Scientist: The target is a DUF1806 domain-containing protein from Bacillaceae: MQKLELSAVQDALQNFIDQTVYLHLETTNGAYANHFNEKVMTVNAFIRNTKVNISRATVTGKSPYRVGLKLDEGWVVAEGLTDFEIDDENRLLLAGHNEEGKLAIALQLSHTPF

The starting binder is a nanobody, numbered sequentially along its chain: EVQLVESGGGLVQPGGSLRLSCAASGRTSSVITMAWFRQAPGQEREFVAGIQRFDGGTLYADSVRGRFTNSRDNSKNTLYLQMNSLRAEDTAVYYCAASRFILIAGLPEEENFRYWGQGTLVTVSS

In silico complex, binder last:
Amino acid sequence: MQKLELSAVQDALQNFIDQTVYLHLETTNGAYANHFNEKVMTVNAFIRNTKVNISRATVTGKSPYRVGLKLDEGWVVAEGLTDFEIDDENRLLLAGHNEEGKLAIALQLSHTPF
Amino acid sequence: EVQLVESGGGLVQPGGSLRLSCAASGRTSSVITMAWFRQAPGQEREFVAGIQRFDGGTLYADSVRGRFTNSRDNSKNTLYLQMNSLRAEDTAVYYCAASRFILIAGLPEEENFRYWGQGTLVTVSS
């Protein structure tokens, strides 16, 4: 991944508007925290491989960044984003790393199922 | 697409060690998460260990934590599982799996993985 660039991400987001696309959103307070300490409560939330229709998509801020996706009846929002990648299948991969360099959030968009 | 081939299985005594390898080939640039699953006779396939491409973080099932070590060589597209202090309950077919997206929330489930190897048998017996 490379450091998030606002105009590049905004341009990429436009390729997912007004069509059915697939969404992943995952967040954790420590993906591997309880790996070494059984008393640490792991808090996770995810949406995986879910079909959505996006009418508007914006990226805002200055590292860390925020992405907002307007759906038919609601929003999907991810904050804390620091890095991005557009792969050879034109999937948009967005991620945020905490102070220890560990992944804490991922927002991913694809025209096909993951 | 992506092909996964496991190797290193075999027969070992309780307390022994084995090292499994999984070689990935094909369009490996799309592989983001790699994991080991296992299936004992009459049981559902269960997650063993997983590793992410971007941060190298490793997650283990509670039953293997402290005994198994997962590692990934991205330059060789190879996943390794070092299994120490083996027990009879570790007897299973071990599968390598690969996913095309970032998995960070909770234990990975087998439905999250698009690519699977054929498996390698590990037998822990006296």
């Amino acid at each position: 991944m490379q450091k998030l660039e606002l105009s590049a991400v905004q341009d990429a987001l436009q390729n997912f508007i007004d069509q059915t696309v697939y969404l992943h959103l995952e967040t954790t307070n420590g993906a591997y925290a309880n790996h070494f300490n059984e008393k640490v409560m792991t808090v996770n939330a995810f949406i995986r491989n879910t079909k959505v229709n996006i009418s508007r998509a914006t990226v805002t801020g200055k590292s860390p960044y925020r992405v907002g996706l307007k759906l038919d009846e609601g929003w999907v929002v991810a904050e804390g984003l620091t890095d991005f990648e557009i792969d050879d299948e034109n999937r948009l991969l967005l991620a945020g790393h905490n102070e220890e360099g560990k992944l804490a959030i991922a927002l991913q968009l694809s025209h096909t199922p993951f | 697409e992506v092909q996964l081939v496991e190797s290193g299985g075999g027969l070992v005594q309780p307390g022994g060690s084995l090292r499994l390898s999984c070689a990935a080939s094909g369009r490996t640039s799309s592989v983001i998460t790699m994991a080991w699953f296992r299936q004992a006779p009459g049981q559902e396939r269960e997650f063993v260990a997983g590793i992410q491409r971007f941060d190298g973080g490793t997650l283990y099932a509670d039953s293997v934590r402290g005994r198994f070590t997962n590692s990934r060589d991205n330059s060789k597209n190879t996943l390794y599982l070092q299994m120490n202090s083996l027990r009879a309950e570790d007897t299973a077919v071990y599968y390598c799996a690969a996913s095309r997206f970032i998995l960070i929330a909770g234990l990975p489930e087998e439905e999250n993985f698009r690519y699977w190897g054929q498996g390698t048998l590990v037998t822990v017996s006296s």

How does it sit?

Colleague: These structures and outcomes come from a prediction model, not measurement, and real binding may differ. CDR3 makes most of the interface. Its backbone hydrogen-bonds to target Glu26, Arg48, Arg91 and Gln108, while binder Phe101 rests against target His24 and Phe114. Binder Ile104 nestles among target Glu26, Thr28, Leu103, Ala104 and Ile105. From CDR2, Arg53 forms a salt bridge with target Glu85.

Scientist: The first trial makes D55G in the binder's CDR2, with R100H and A105V in CDR3. What happens?

Colleague: Predicted affinity is about the same, so the starting design remains the incumbent, the best so far. Gly55 gives up aspartate's hydrogen bond to the backbone of target Leu103. His100 avoids a like-charge encounter with target Arg91 but loses the salt bridge to target Glu89, which binder Arg27 picks up. Val105 keeps alanine's contacts. Gains and losses may cancel.

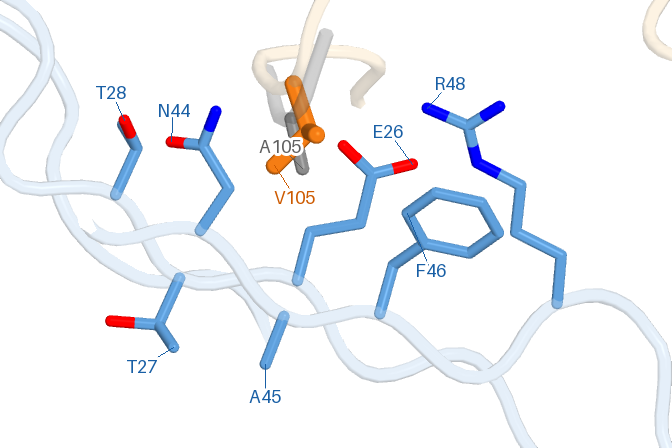
A105V, with the old side chain gray, the new one orange, and target residues including Glu26, Asn44 and Phe46 blue. The close-ups each come from a single predicted structure, whose polar contacts are dashed; the text counts only contacts that most of the models share.

Scientist: What about R53L and T58K, both in CDR2?

Colleague: The predicted binding is comparable, and neither edit is kept. Leucine cannot preserve the salt bridge to target Glu85, and Lys58 only grazes target Tyr32. Binder Asp55 also lets go of target Leu103. New contacts, including binder Arg27 pairing with target Glu89, may compensate.

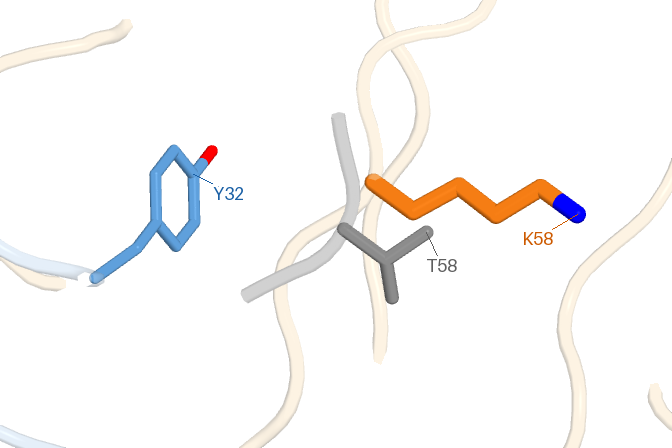
T58K, shown with target Tyr32.

Scientist: And I104L alone, in CDR3?

Colleague: Predicted affinity is essentially unchanged, so isoleucine stays. Leucine makes the same backbone hydrogen bond to target Glu26 and lies against the same neighbours, including target Thr28, Leu103 and Ile105. This largely nonpolar patch seems to accept either branching pattern at this size.

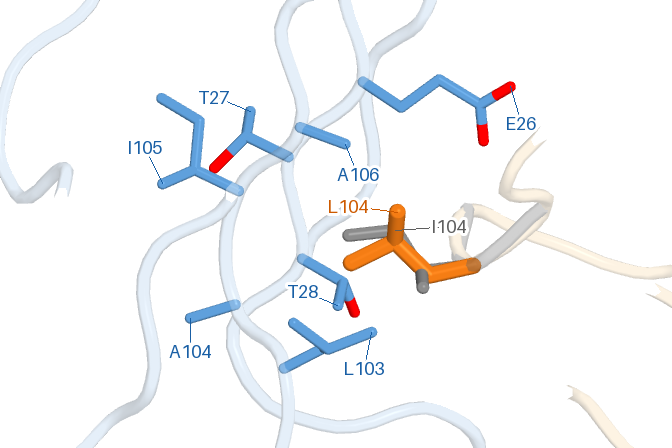
I104L among target Glu26, Thr28, Leu103, Ala104 and Ile105.

Scientist: I102Y puts an aromatic ring into CDR3. How does it fare?

Colleague: It ties with the incumbent as a predicted binder and is set aside. Tyrosine retains isoleucine's contacts with target Ala106 and Gln108, reaches target Met1 and Leu103, and adds a backbone hydrogen bond to target His24. There is apparently room for a ring, but extra contact brings no clear benefit.

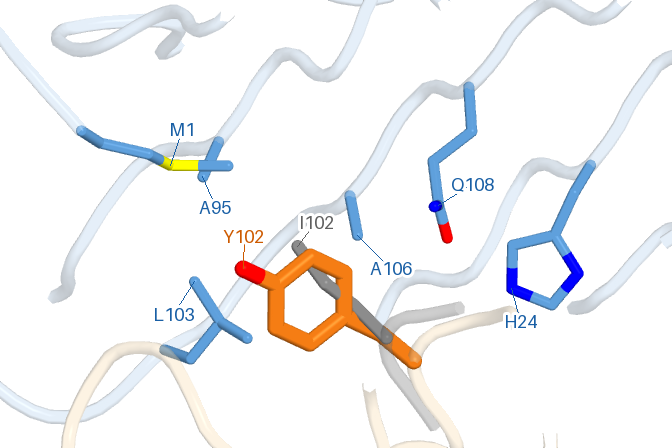
I102Y with target Met1, His24, Leu103, Ala106 and Gln108.

Scientist: What comes of F54Q in CDR2 together with I102T?

Colleague: Predicted affinity is higher, and this becomes the incumbent. Gln54 touches target Met1, as phenylalanine did, and also target Leu103. Thr102 stays against target Ala106, exchanges packing on target Gln108 for a side-chain hydrogen bond, and gains a backbone bond to target His24. Binder Arg27 also pairs with target Glu89. Polar groups may suit this partly polar surface, but neither edit can be credited alone.

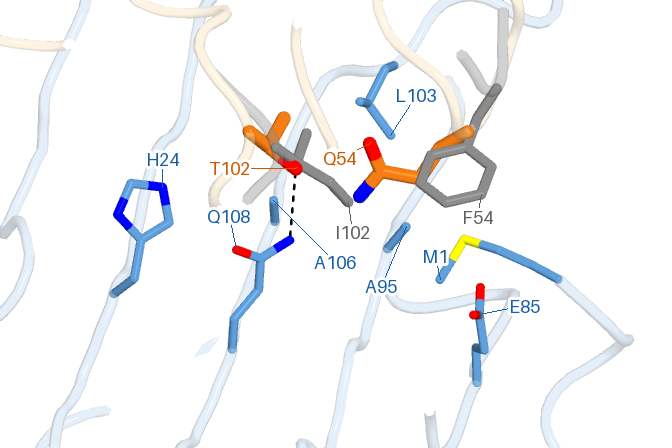
I102T and F54Q with target Met1, His24, Leu103, Ala106 and Gln108.

Scientist: Next come F101L, T102V and N112D, all in CDR3. What do they do?

Colleague: They make a better predicted binder, and all are carried forward. Asn112 only skimmed target Arg48 in the incumbent, whereas negatively charged Asp112 forms a salt bridge with it. Leu101 leaves that arginine but still meets target His24 and Phe114. Val102 loses the hydroxyl's hydrogen bond, keeps its backbone bonds and adds contact with target Leu93. Charge pairing and nonpolar packing could both contribute.

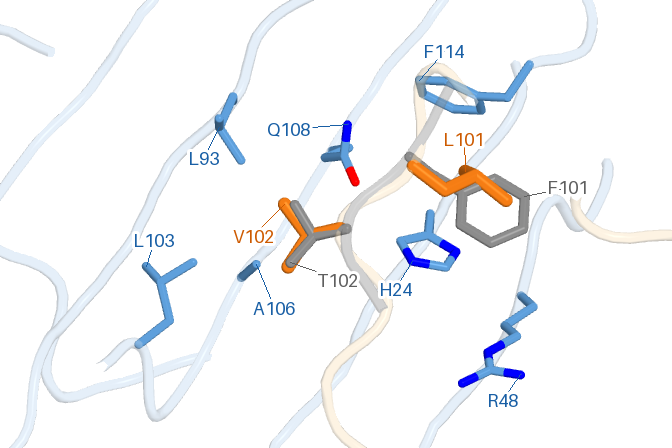
T102V and F101L with target His24, Leu93, Ala106, Gln108 and Phe114.

Scientist: How about S30T in CDR1, G50N in CDR2 and L101P in CDR3?

Colleague: Predicted affinity is far lower, and the incumbent stands. The variant cannot be placed reliably, so its contacts are unknown. Previously, binder Ser30 and Gly50 had little or no target contact, while Leu101 lay against target His24 and Phe114. Proline might distort the hydrogen-bonded stretch of CDR3, though the other edits could also matter.

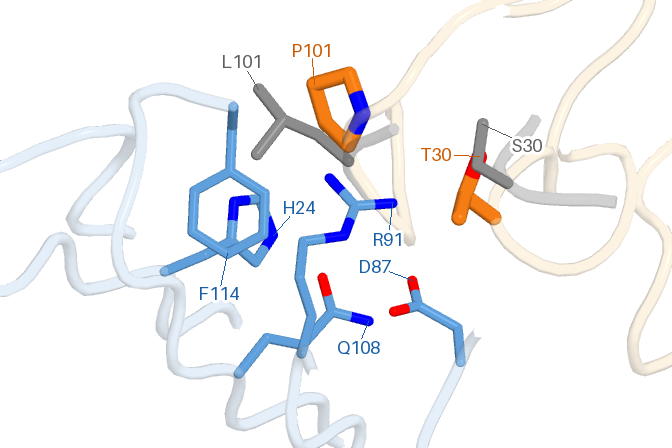
L101P and S30T with target His24, Asp87, Arg91 and Phe114.

Scientist: What does I32Q do by itself, in CDR1?

Colleague: It gives higher predicted affinity and joins the incumbent. Isoleucine scarcely reached target Leu93 and Gln108, while glutamine's amide hydrogen-bonds to target Glu85. Binder Ile104 also regains contact with target Ile105. The likely benefit is replacing an underused hydrophobic side chain with a donor beside an acidic group.

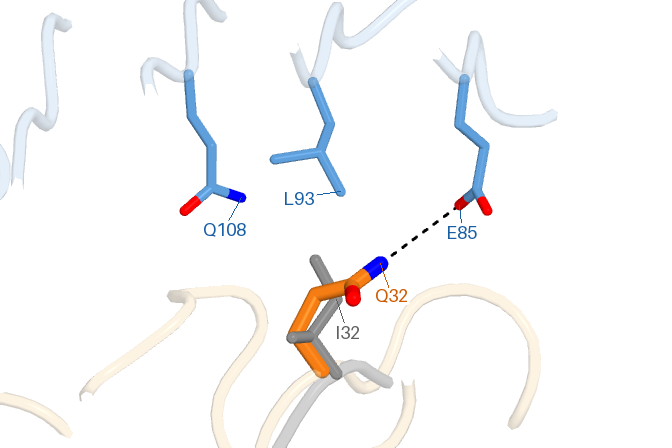
I32Q with target Glu85, Leu93 and Gln108.

Scientist: And R27H, in the same loop?

Colleague: There is no clear change in predicted affinity, so arginine is retained. Its salt bridges to target Asp88 and Glu89 give way to a histidine hydrogen bond with Asp88. This acidic loop apparently does not require a full positive charge opposite it.

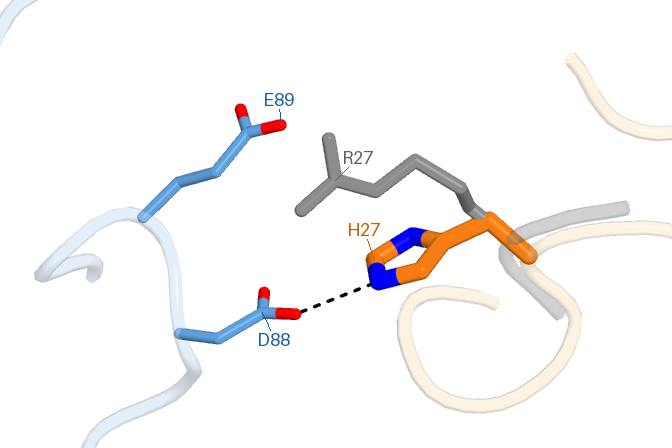
R27H with target Asp88 and Glu89.

Scientist: The next trial spans the CDRs with S30G, R53N and L101Y. What is the result?

Colleague: A much poorer predicted binder, which is dropped. Target Glu85 loses both its salt bridge from binder Arg53 and its hydrogen bond from binder Gln32. Tyr101 keeps target His24 and Phe114 while trading target Asn49 for Arg48, and Gly30 gains a backbone bond to target Arg91. Disrupting the Glu85 network may be costly, but R53L was tolerated in an earlier combination, so losing arginine need not be the whole explanation.

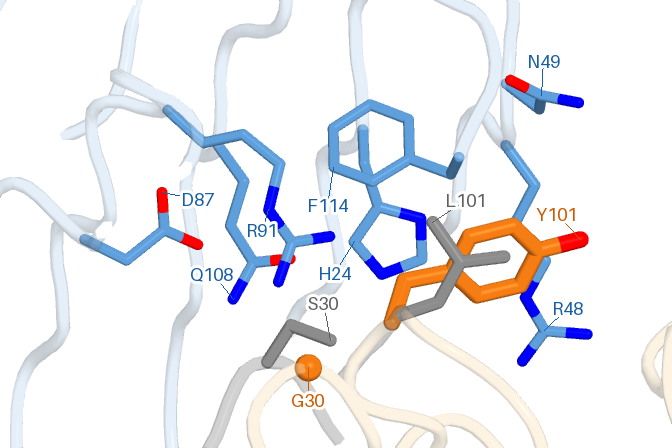
L101Y and S30G with target His24, Arg48, Asn49, Arg91 and Phe114.

Scientist: What about D55T in CDR2 with I104V in CDR3?

Colleague: Predicted affinity is lower, and neither is adopted. Thr55 still touches target Leu103 but loses the bond to its backbone and the contact with target Lys102. Val104 keeps its backbone bond and its contact with target Leu103, yet no longer reaches target Thr28, Ala104 or Ile105. Valine may be too short, although the edits are not separated.

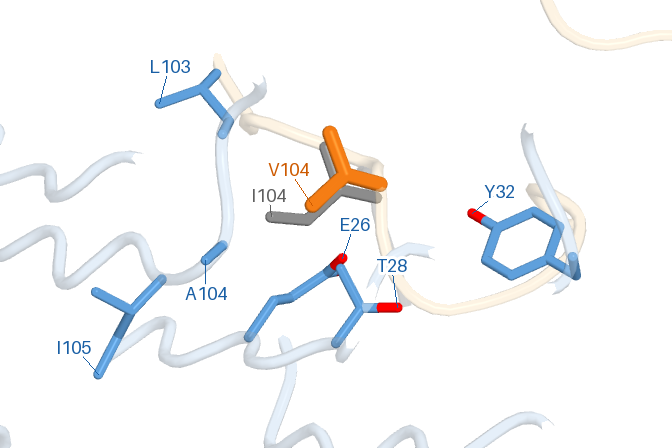
I104V with target Glu26, Thr28, Leu103, Ala104 and Ile105.

Scientist: How do S30I, D55S and A105P fare, one in each CDR?

Colleague: The variant is a far poorer predicted binder and is discarded. No trustworthy bound arrangement emerges. In the incumbent, Ala105 sits against target Glu26, Asn44 and Phe46 and bonds to Glu26 through its backbone. Proline has no amide hydrogen to donate, making it a plausible cause, but replacing binder Asp55 or Ser30 may contribute.

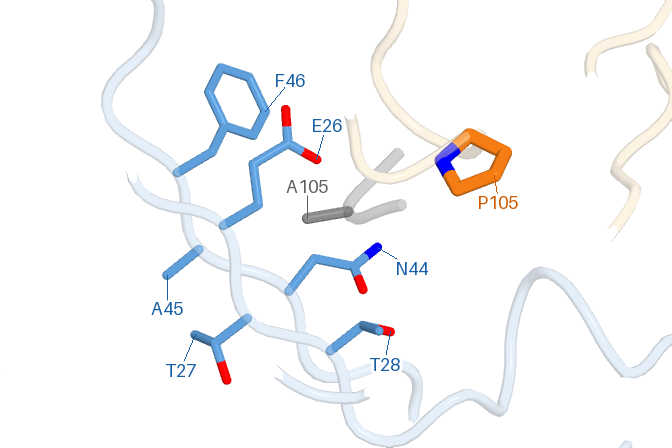
A105P, laid onto the earlier design's pose, with target Glu26, Asn44 and Phe46.

Scientist: Further along CDR3, what do G106K and L107Y do?

Colleague: They leave predicted affinity about level, and the incumbent is unchanged. Like glycine, Lys106 only brushes the target around Asn44 and Arg48. Tyr107 loses leucine's packing against target Tyr32 but preserves the backbone bond to target Arg48. These side chains appear to matter relatively little.

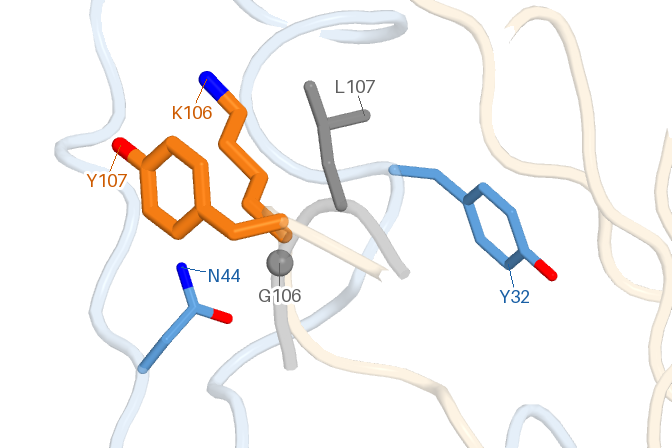
G106K and L107Y with target Tyr32 and Asn44.

Scientist: And S30T in CDR1, combined with I104T and D112T in CDR3?

Colleague: Much lower predicted affinity rules that combination out. Thr104 retains the backbone bond to target Glu26 but none of isoleucine's packing, and neutral Thr112 cannot form the salt bridge to target Arg48. Thr30 stays marginal, as serine was. Losing a hydrophobic anchor and a charge pair together probably explains the drop.

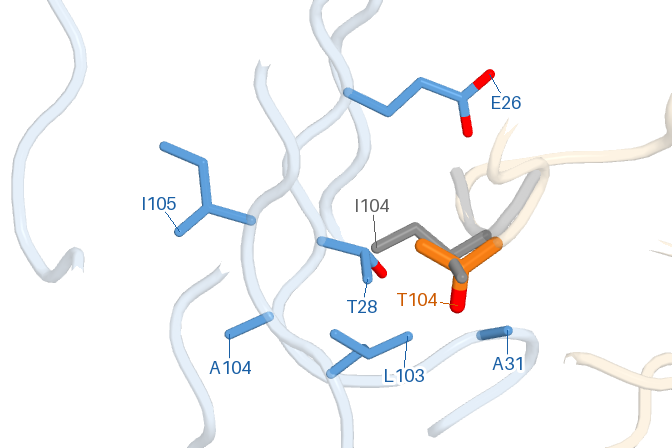
I104T with target Glu26, Thr28, Leu103, Ala104 and Ile105.

Scientist: What happens with I104R alone?

Colleague: Predicted affinity is far lower, so isoleucine remains. The backbone bond to target Glu26 survives, but packing against target Thr28, Leu103, Ala104 and Ile105 disappears, and neighbouring binder Ala105 loses target Phe46. This trial isolates position 104: a long, charged side chain seems ill suited to the patch, even with a glutamate nearby.

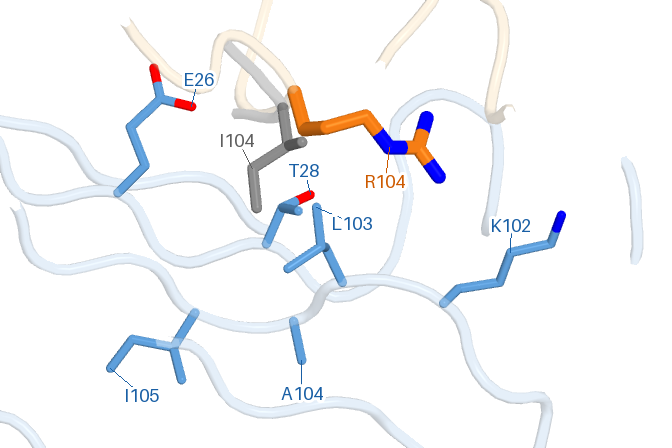
I104R with target Glu26, Thr28, Lys102, Leu103 and Ile105.

Scientist: How about pairing R100P with I104T in CDR3?

Colleague: That is a poorer predicted binder, and it is not kept. Pro100 preserves arginine's packing on target Arg91 and Phe114 and its backbone bond to target Gln108, without the like charge. Thr104 touches target Thr28 and Tyr32 but leaves target Leu103, Ala104 and Ile105. The smaller, more polar threonine is the likelier cause, given the other edits there.

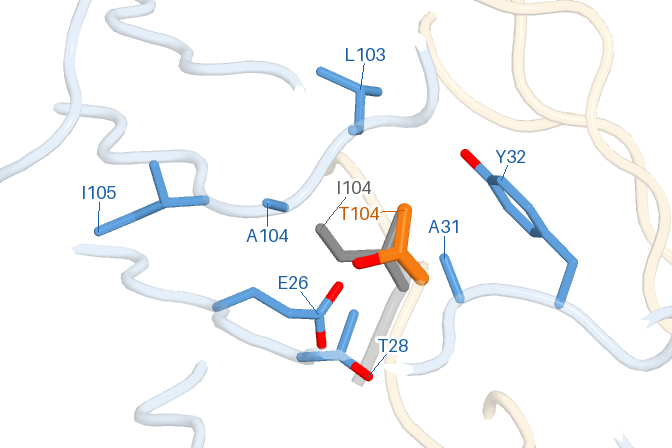
I104T with target Thr28, Tyr32, Leu103, Ala104 and Ile105.

Scientist: What does A105V do on its own in this CDR3?

Colleague: Predicted affinity comes out lower, and alanine stays. Valine keeps alanine's contacts, adding target Thr28 and a backbone bond to target Arg48. However, binder Arg65, Arg100 and Ile104 lose packing on target His35, Phe114 and Ala104, respectively. Extra bulk may shift the binder. The same edit was tolerated with others in the first trial, so its cost seems to depend on context.

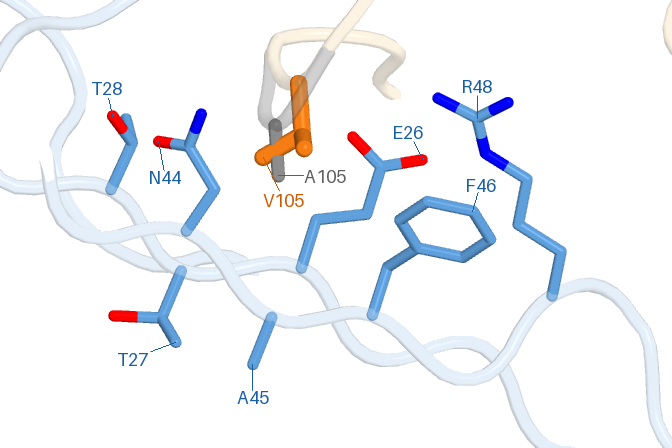
A105V with target Glu26, Thr28, Asn44, Phe46 and Arg48.

Scientist: Back in CDR1, what about R27Y?

Colleague: As a predicted binder it matches the incumbent, which stays. Tyrosine replaces the salt bridges to target Asp88 and Glu89 with packing against both, and hydrogen-bonds to the side chain and backbone of Asp88. As with histidine, other contacts seem able to substitute for charge pairing.

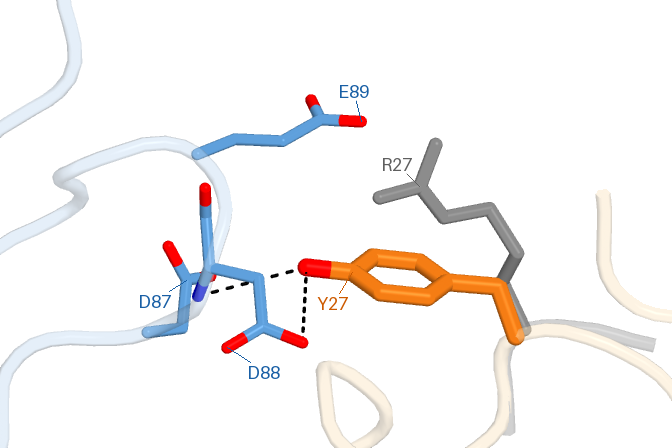
R27Y with target Asp87, Asp88 and Glu89.

Scientist: And L103D with A105S, in the binder's CDR3?

Colleague: The pair gives much lower predicted affinity and is rejected. The binder's placement is too uncertain to describe new contacts. Binder Leu103 previously lay along target Arg48, and binder Ala105 against target Glu26, Asn44 and Phe46. Aspartate might look like a partner for arginine, but burying polar groups in place of nonpolar ones may be costly. Neither edit is isolated.

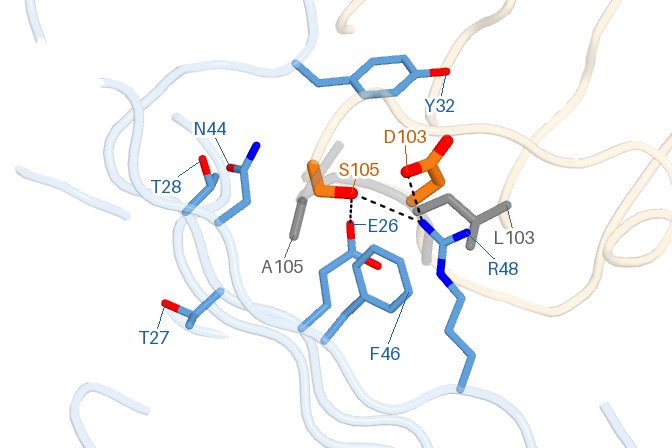
A105S and L103D with target Glu26, Asn44, Phe46 and Arg48.

Scientist: Which design is best overall?

Colleague: The incumbent carrying I32Q, F54Q, F101L, I102V and N112D, with position 102 reached by way of threonine. It is a far better predicted binder than the start, with moderate confidence in its modelled interface.

Its sequence is: EVQLVESGGGLVQPGGSLRLSCAASGRTSSVQTMAWFRQAPGQEREFVAGIQRQDGGTLYADSVRGRFTNSRDNSKNTLYLQMNSLRAEDTAVYYCAASRLVLIAGLPEEEDFRYWGQGTLVTVSS

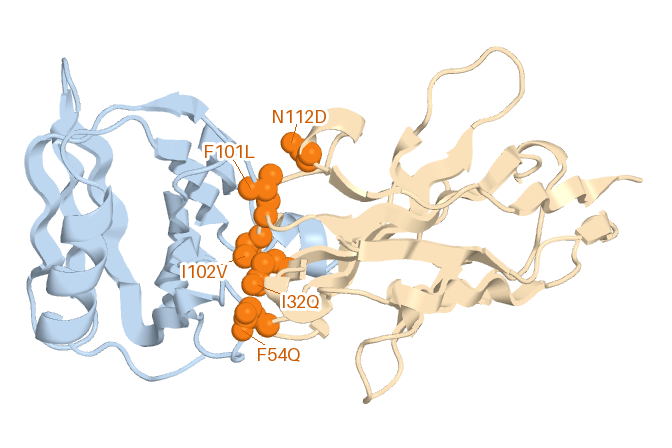
The whole final complex, with the target pale blue, the binder pale orange and side chains that differ from the start as orange spheres.

Scientist: So what does this target want from a binder?

Colleague: The predictions favor a CDR3 whose backbone hydrogen-bonds to target His24, Glu26, Arg48 and Gln108, with nonpolar side chains alongside. The clearest preference is at binder position 104, for isoleucine or leucine. Alanine is preferred at 105, and leucines suit 101 and 103, though evidence for those leucines comes from combined edits. Position 102 accommodates varied side chains, with valine in the best design.

Around that core, they favor polar partners: binder Gln32, Arg53 and Gln54 for target Glu85, binder Asp55 for the backbone of target Leu103, and binder Asp112 for target Arg48. Of these, only Gln32 has its benefit isolated. Binder positions 27, 106 and 107 appear permissive.

They argue against charged or shorter side chains at binder 104 and extra bulk at 105. Less certainly, they disfavor proline at 101 or 105, polar replacements at 103 and 105 together, and stripping target Glu85 of its partners.